# Side-chain choices in a nanobody against FlgN

The starting nanobody lay across a helical face of FlgN, a protein from the Terrabacteria group, touching it through all three CDRs and part of its framework.

Target: MELNNGYKKTYIQILIDSLNKKYTVLNELMQITIRQQNIINAEQFNDDEFMNTIALKEELINSLSELDKGFEMVYDRVREELKENGNSYQSEITSLKELVTKVTDLSVRLQVLEKTNKTGLEAVLSRKRKEIGKARISNETVANYYKNMSKRADSQSYFYDKKN

Starting nanobody: QGQLVESGGGLVQPGGSLRLSCADAGDTTSSAIMAWYRQAPGKERELVARIFSSTYAIYADFVKGRFTISRDNAKSTLYLQMNSLKPEDTAMYYCARLDVSKTPRIYWGQGTRVTVSA

Predicted structure:
Amino acid sequence: MELNNGYKKTYIQILIDSLNKKYTVLNELMQITIRQQNIINAEQFNDDEFMNTIALKEELINSLSELDKGFEMVYDRVREELKENGNSYQSEITSLKELVTKVTDLSVRLQVLEKTNKTGLEAVLSRKRKEIGKARISNETVANYYKNMSKRADSQSYFYDKKN
Amino acid sequence: QGQLVESGGGLVQPGGSLRLSCADAGDTTSSAIMAWYRQAPGKERELVARIFSSTYAIYADFVKGRFTISRDNAKSTLYLQMNSLKPEDTAMYYCARLDVSKTPRIYWGQGTRVTVSA
């Protein structure tokens, strides 16, 4: 059952609101990832500070996972409505396209910085192990962390393939 | 840096309600992300709800609409309204502030105990 313009806007607005929340979380993740780069490049690597950033990022990534729940259903509802009444929603379509572009661009930038940080972190931890034989962050922890970051980027690609 | 102080826990019967409060005393700006976590004895700490600096909130699946997170930025206070409480909700409840500024980290309160039993 289709509702009046105010209620139809509810589905499209829910999608727009979800994308805005996602953009906010991605910006926060980007800030922390830039901080991680500074920690890696510092003269003296601080293991505890880096582990704090990991803990914080993992909690923010949980927020992205919660936002992604039900996203496909809302997206499918909006897509079907746009097939029927697309000309009625030109302003909303423009807003959605802009948001998708912003989210996509930020996701790609984050992924690029993560790859750079991974290489730098591996080098720093390898050097610390040789110096004292002790690094407080294990290779497995690093590998799992960056694997999980890569999986989040891949889940975004479903979004790109739909290009509506 | 402020200290997070939880209150409002206690003993309540199944089906009852509690309102938890978290004062962020001595803090500077209150635009940080805030959250409630819980930990039952012998279990891992788990997210209950998270609220962003805006009014947006995210809830764990087990909440199922029974809890509402809110904040009063003027009072630097975070709330968790807990309704339809179940024995499974028995845990220590922790307030957390997620600081994403120049020194990103999670700040934890000391917790307030919630016991749901007949």

All structures and binding outcomes here were computed, not measured. Numbering is sequential along each chain rather than following an antibody scheme.

CDR2 covered target Lys21, Val25 and Leu67, while CDR3 reached target Ile32 and Leu56. Between them, binder Tyr37 and Arg50 hydrogen-bonded to target Glu59. Each mutant was built on and compared with the template, meaning the best design up to that point.

## The CDR2 aromatics and the CDR3 flank

Introduced into the starting template, p.Tyr56Trp produced a loss in predicted binding. Binder Tyr56 had rested against target Lys21, but the tryptophan mutant could not be placed reliably. The larger ring may have been hard to accommodate in this background.

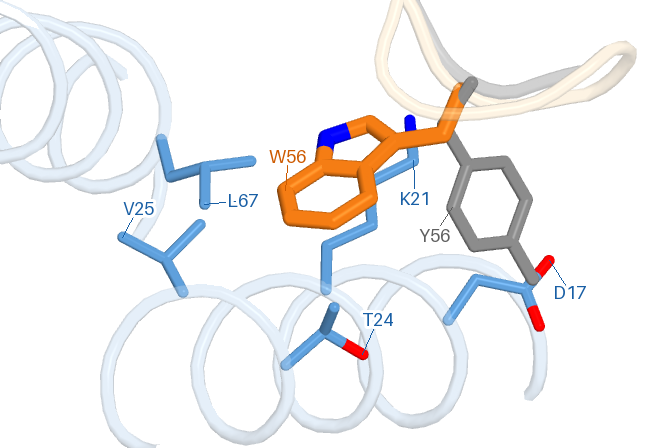
The p.Tyr56Trp replacement is overlaid on the earlier pose, old side chain gray and new orange, with target residues including Lys21, Val25 and Leu67 in blue. Here and below, any dashes link polar atoms that lie close in one sampled model; the text counts only contacts that most of the models share.

The p.Arg105Thr change seemed to hurt modelled binding. Binder Arg105 had only grazed target Asn52 and Leu56, yet threonine left the nanobody's position uncertain. Such faint contacts did not explain the loss.

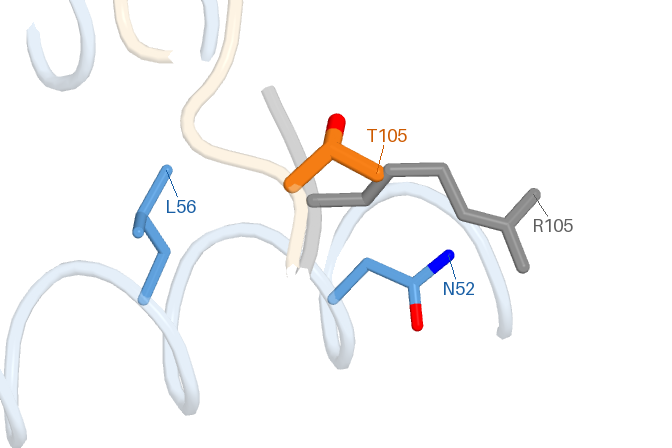
The p.Arg105Thr replacement is overlaid on the earlier pose beside target Asn52 and Leu56.

With p.Phe52Leu/p.Tyr56Ser/p.Asp99Glu, predicted binding deteriorated versus the template. Binder Phe52 had leaned on target Val25 and binder Tyr56 on target Lys21, while binder Asp99 brushed target Leu56. No dependable pose emerged. Removing both rings plausibly cost packing surface, but no replacement could be blamed individually.

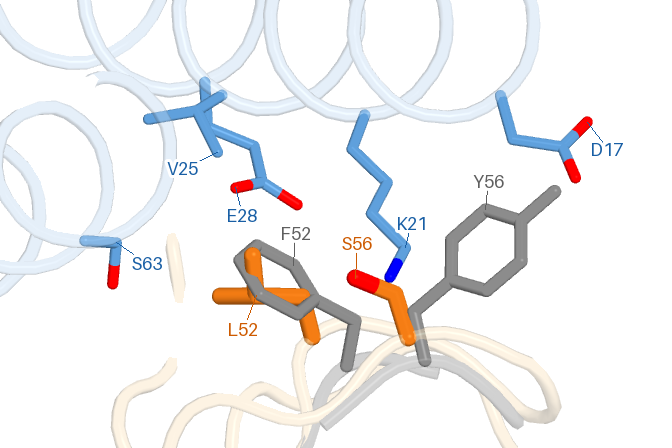
The p.Phe52Leu/p.Tyr56Ser replacements are overlaid on the earlier pose near target Lys21, Val25 and Ser63.

## CDR1 and the surface around target Glu28

Placed in the template, p.Thr29Phe produced a gain in predicted binding and was carried forward. Neither side chain at this CDR1 position made lasting contact with FlgN, although binder Pro104 picked up target Thr53. The contacts left the gain largely unexplained; an indirect effect on loop shape was one possibility.

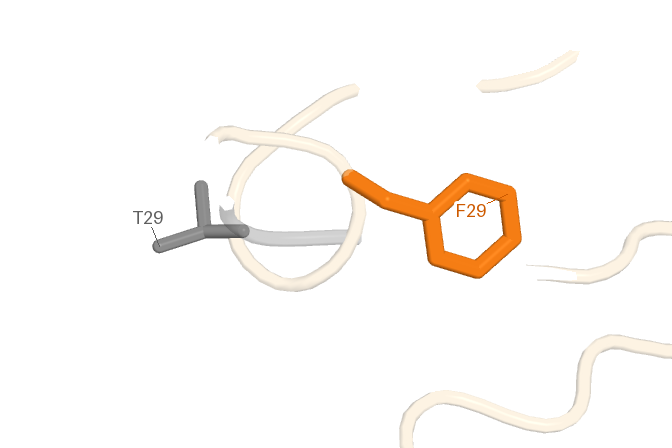
The p.Thr29Phe replacement is shown with no target residue close enough to draw.

The p.Val100His change seemed to help predicted binding greatly, and it joined the template. In CDR3, Val100 had contacted target Ile32. Histidine kept that contact, reached target Gln31 and hydrogen-bonded to target Glu28, while its backbone bonded to target Arg35. Binder Pro104 also gained contact with target Glu49 and a backbone hydrogen bond to target Asn52. The larger side chain probably filled this partly polar, partly hydrophobic site better.

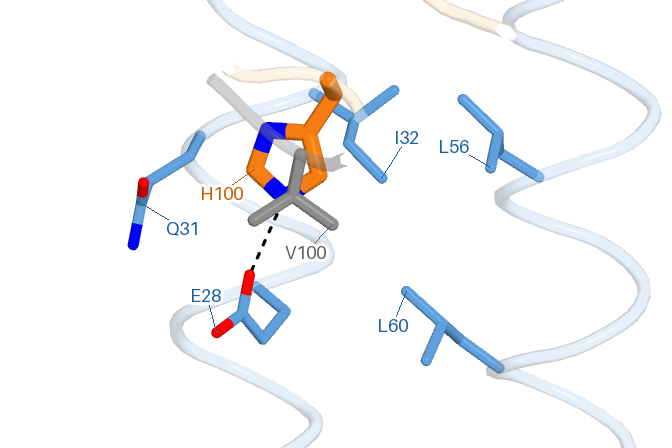
The p.Val100His replacement is shown among target Glu28, Gln31 and Ile32.

With p.Thr55Gly/p.Tyr56Trp/p.His100Ile, computed binding improved, and all three replacements entered the template. Binder position 55 had no stable target partner before or after. Binder Tyr56 had touched target Asn20, Lys21 and Thr24, whereas Trp56 spanned Lys21 and the hydrophobic Val25 and Leu67. Binder Ile100 gave up histidine's hydrogen bonds and nestled against target Glu28, Ile32 and Leu56. Among other adjustments, binder Arg50 gained a hydrogen bond to target Asn62, and binder Ile33 lost target Glu28 and Leu60.

Better hydrophobic packing may have outweighed the lost bonds, but the credit belonged to the combination. Since tryptophan alone had fared worse earlier, its value apparently depended on the surrounding sequence.

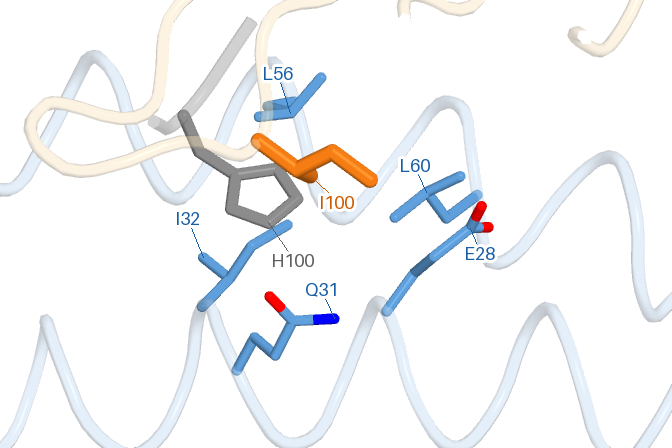
The p.His100Ile replacement is shown with target Glu28, Ile32 and Leu56.

## Packing along CDR2 and CDR3

Introduced into this template, p.Trp56Phe produced a large loss in predicted binding. Phenylalanine touched target Lys21 and Thr24 but lost tryptophan's contacts with Val25 and Leu67. The bond from binder Arg50 to target Asn62 also disappeared. In this background, the broader indole seemed necessary to bridge the hydrophobic patch.

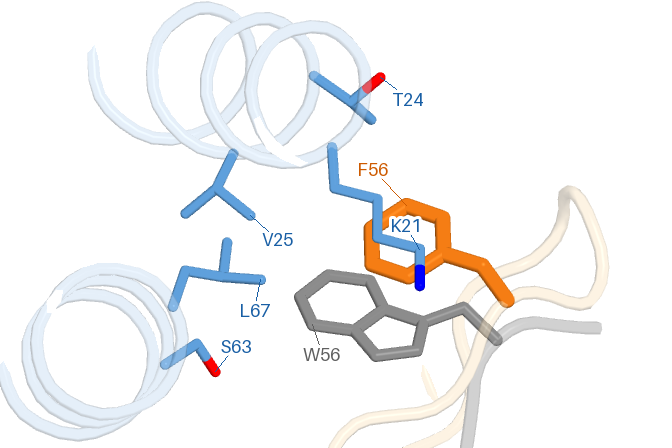
The p.Trp56Phe replacement is shown with target Lys21, Thr24, Val25 and Leu67.

The p.Leu98Lys change appeared to hurt modelled binding badly. Leu98, in CDR3, had sat against target Leu56 and Glu59, and lysine gave no trustworthy pose. Although the nearby glutamate offered an opposite charge, the site probably favored leucine's nonpolar shape.

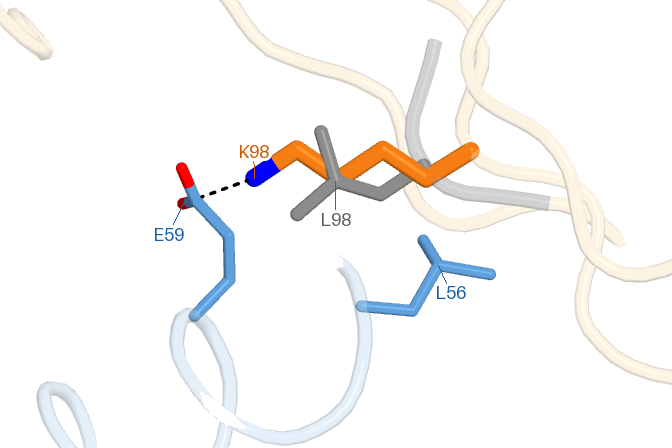
The p.Leu98Lys replacement is shown beside target Leu56 and Glu59.

With p.Pro104Gly, predicted binding fell far below the template's. Binder Pro104 had pressed against target Ile32 and Arg35, while the glycine mutant had no reliable placement. Glycine lacks both proline's packing surface and its backbone restraint, and either could have mattered.

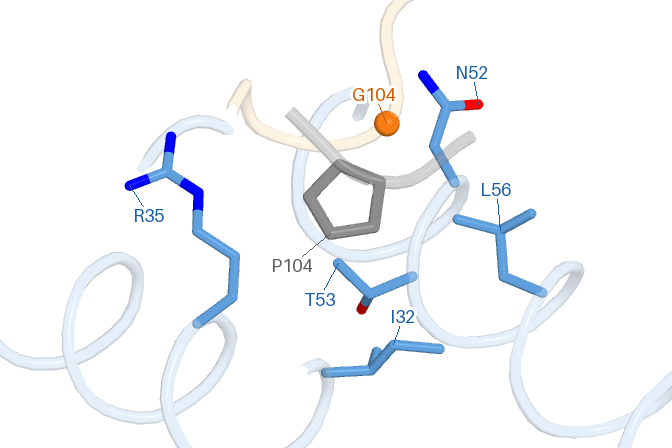
The p.Pro104Gly replacement is shown near target Ile32, Arg35 and Thr53.

## Around target Glu59

Added to the template, p.Arg50Leu/p.Asp99Glu/p.Pro104Leu produced a large loss in computed binding. Binder Arg50, in CDR2, had formed a salt bridge with target Glu59 and hydrogen bonds to its backbone and to target Asn62 and Ser63. The mutant adopted a different pose, with Leu50 skimming target Thr104 and Glu99 lacking any consistent partner. Binder Leu104 met target Ile61 and Leu64 instead of Ile32 and Arg35. Losing the polar network was a plausible cause, though this mutant did not isolate it.

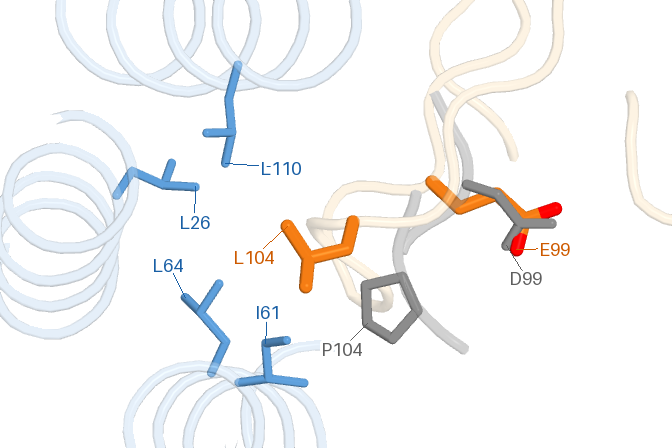
The p.Asp99Glu/p.Pro104Leu replacements are shown near target Leu26, Ile61 and Leu64, with the old binder overlaid on the new pose.

The p.Trp56Phe/p.Leu98Phe/p.Arg105Lys change seemed to hurt predicted binding severely. The pose shifted: binder Phe56 kept target Val25 but traded Lys21 and Leu67 for Leu60 and Ser63. Binder Phe98 kept target Leu56 but traded Glu59 for Asn52 and Thr53. Binder Lys105 only brushed target Asn52, where arginine had packed. Target Glu59 lost its hydrogen bond to binder Tyr37 and its backbone bond to binder Arg50. Extra bulk at binder position 98 may have contributed, but p.Trp56Phe had already been costly alone.

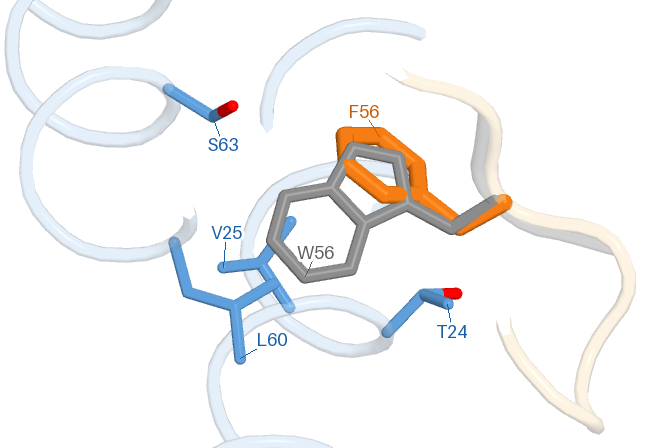
The p.Trp56Phe replacement is shown near target Val25, Leu60 and Ser63, with the old binder overlaid on the new pose.

With p.Arg50Leu alone, modelled binding deteriorated sharply versus the template. Arginine's links to target Glu59, Asn62 and Ser63 vanished, leucine found no lasting partner, and the nanobody sat differently. This suggested that the polar network helped set its orientation.

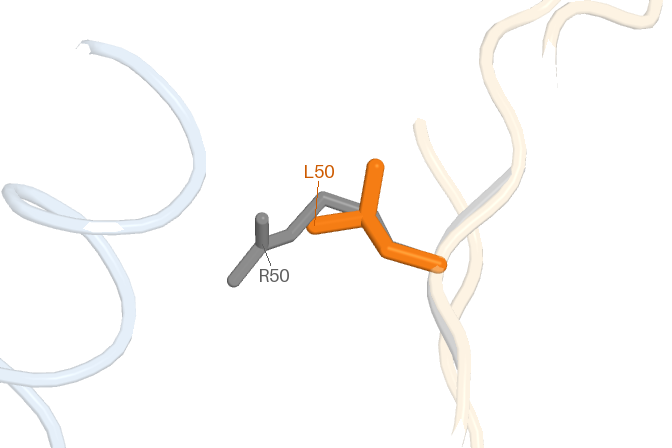
The p.Arg50Leu replacement is shown with the old binder overlaid on the new pose and no target residue near enough to draw.

Introduced into the template, p.Arg50Asn produced a large loss in predicted binding. The pose changed again, and asparagine hydrogen-bonded to target Thr101 instead of the Glu59 region. Polarity alone was apparently insufficient without arginine's reach and charge.

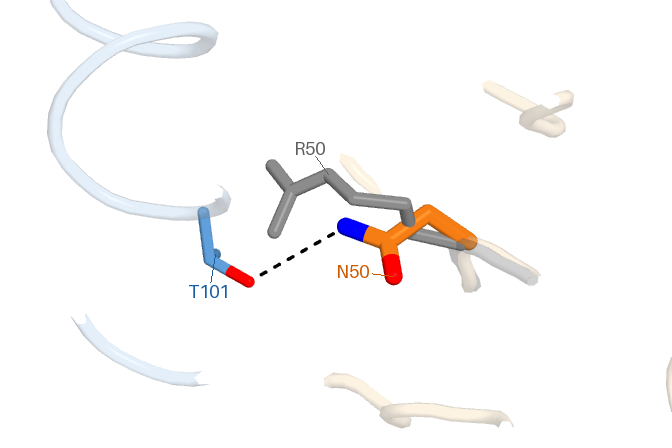
The p.Arg50Asn replacement is shown beside target Thr101, with the old binder overlaid on the new pose.

## CDR3 over target Leu56

The p.Trp56Phe/p.Asp99Tyr/p.Ile100Val change seemed to hurt computed binding greatly. Binder Trp56 had covered target Lys21, Val25 and Leu67, binder Ile100 had met target Glu28, Ile32 and Leu56, and binder Asp99 had grazed that same leucine. The new pose was too uncertain to read. Shrinking two packing residues was a possible cause, but the individual effects were not separated.

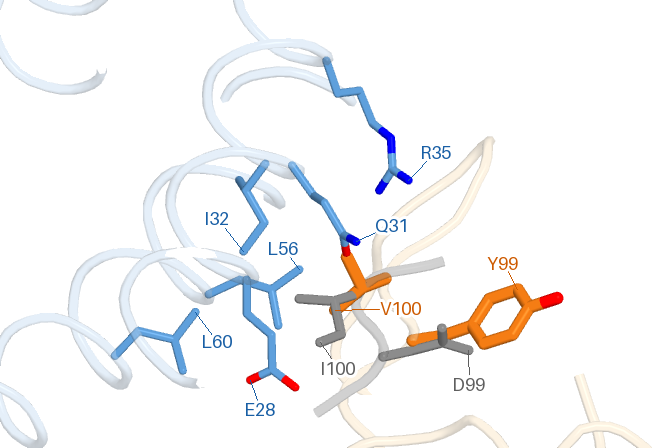
The p.Asp99Tyr/p.Ile100Val replacements are shown with target Glu28, Ile32 and Leu56.

With p.Leu98His, predicted binding dropped steeply against the template. Leucine's contacts with target Leu56 and Glu59 gave way to an unresolved pose. A flat, polar ring was probably a poor substitute for the aliphatic side chain.

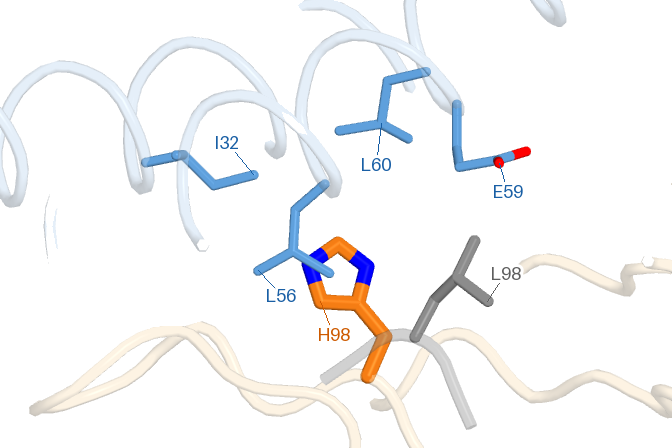
The p.Leu98His replacement is shown among target Leu56, Glu59 and Leu60.

Placed in the template, p.Asp99Thr produced a large loss in modelled binding. Both aspartate and threonine scarcely reached target Leu56, so the contacts offered no explanation. Aspartate may have supported the shape of CDR3.

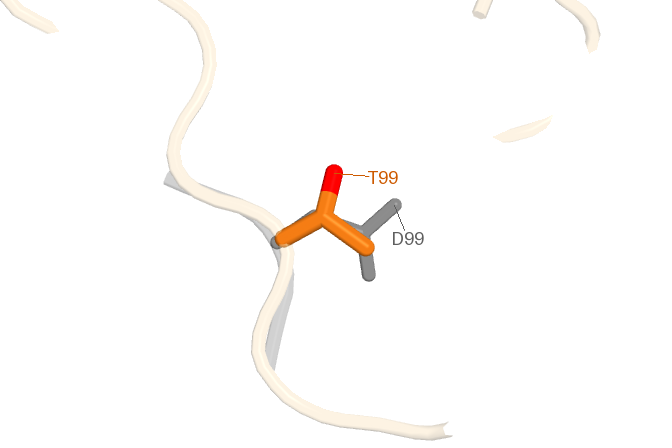
The p.Asp99Thr replacement is shown with no target residue within drawing distance.

The p.Leu98Ile change appeared to hurt predicted binding heavily. Leucine had fitted against target Leu56 and Glu59, but its isomer yielded no convincing pose. Isoleucine branches closer to the backbone, suggesting that this position required a particular shape as well as hydrophobicity.

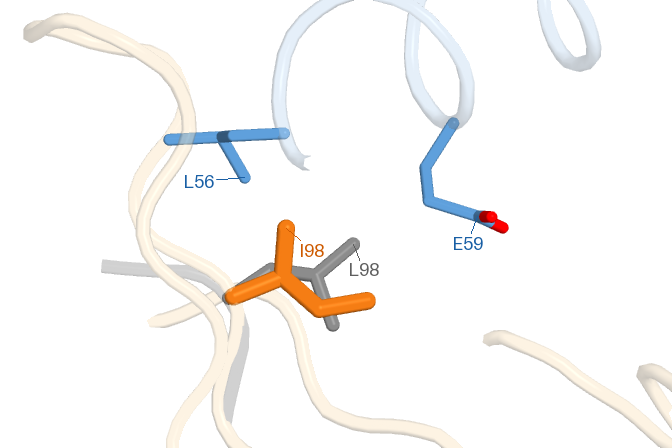
The p.Leu98Ile replacement is overlaid on the earlier pose beside target Leu56 and Glu59.

## The whole interface

The best design carried p.Thr29Phe/p.Thr55Gly/p.Tyr56Trp/p.Val100Ile. It ranked far above the start in predicted binding, and its interface was modelled with confidence.

Best design: QGQLVESGGGLVQPGGSLRLSCADAGDTFSSAIMAWYRQAPGKERELVARIFSSGWAIYADFVKGRFTISRDNAKSTLYLQMNSLKPEDTAMYYCARLDISKTPRIYWGQGTRVTVSA

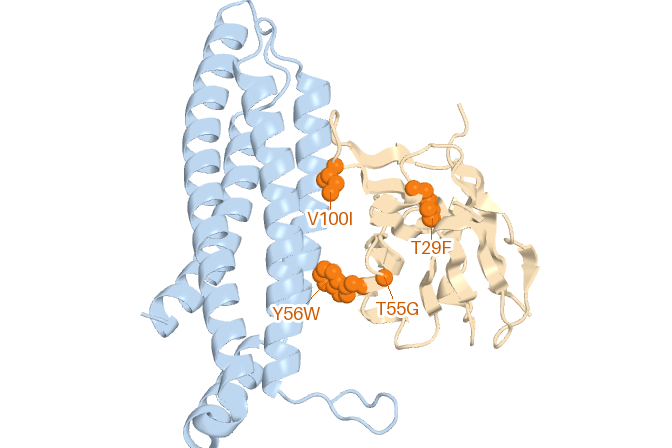
The final complex shows FlgN in pale blue and the nanobody in pale orange, with side chains that differ from the start as orange spheres.

The predictions favored a polar center flanked by close packing. Binder Arg50 supplied a long, positive side chain for target Glu59, Asn62 and Ser63. On the flanks, the preferred binder residues were a broad Trp56 in the final background, a precisely shaped Leu98, a rigid Pro104, and something larger than valine at position 100. Binder Phe29 and Asp99 were also favored, for reasons the contacts did not reveal. Binder Tyr37, Phe52, Ile58, Asp61 and Ile106 contributed contacts but were never varied alone.

The predictions argued against removing the charge at binder position 50, shrinking the tryptophan at 56, putting glycine at 104 or threonine at 99 or 105, and treating even isoleucine as interchangeable with Leu98.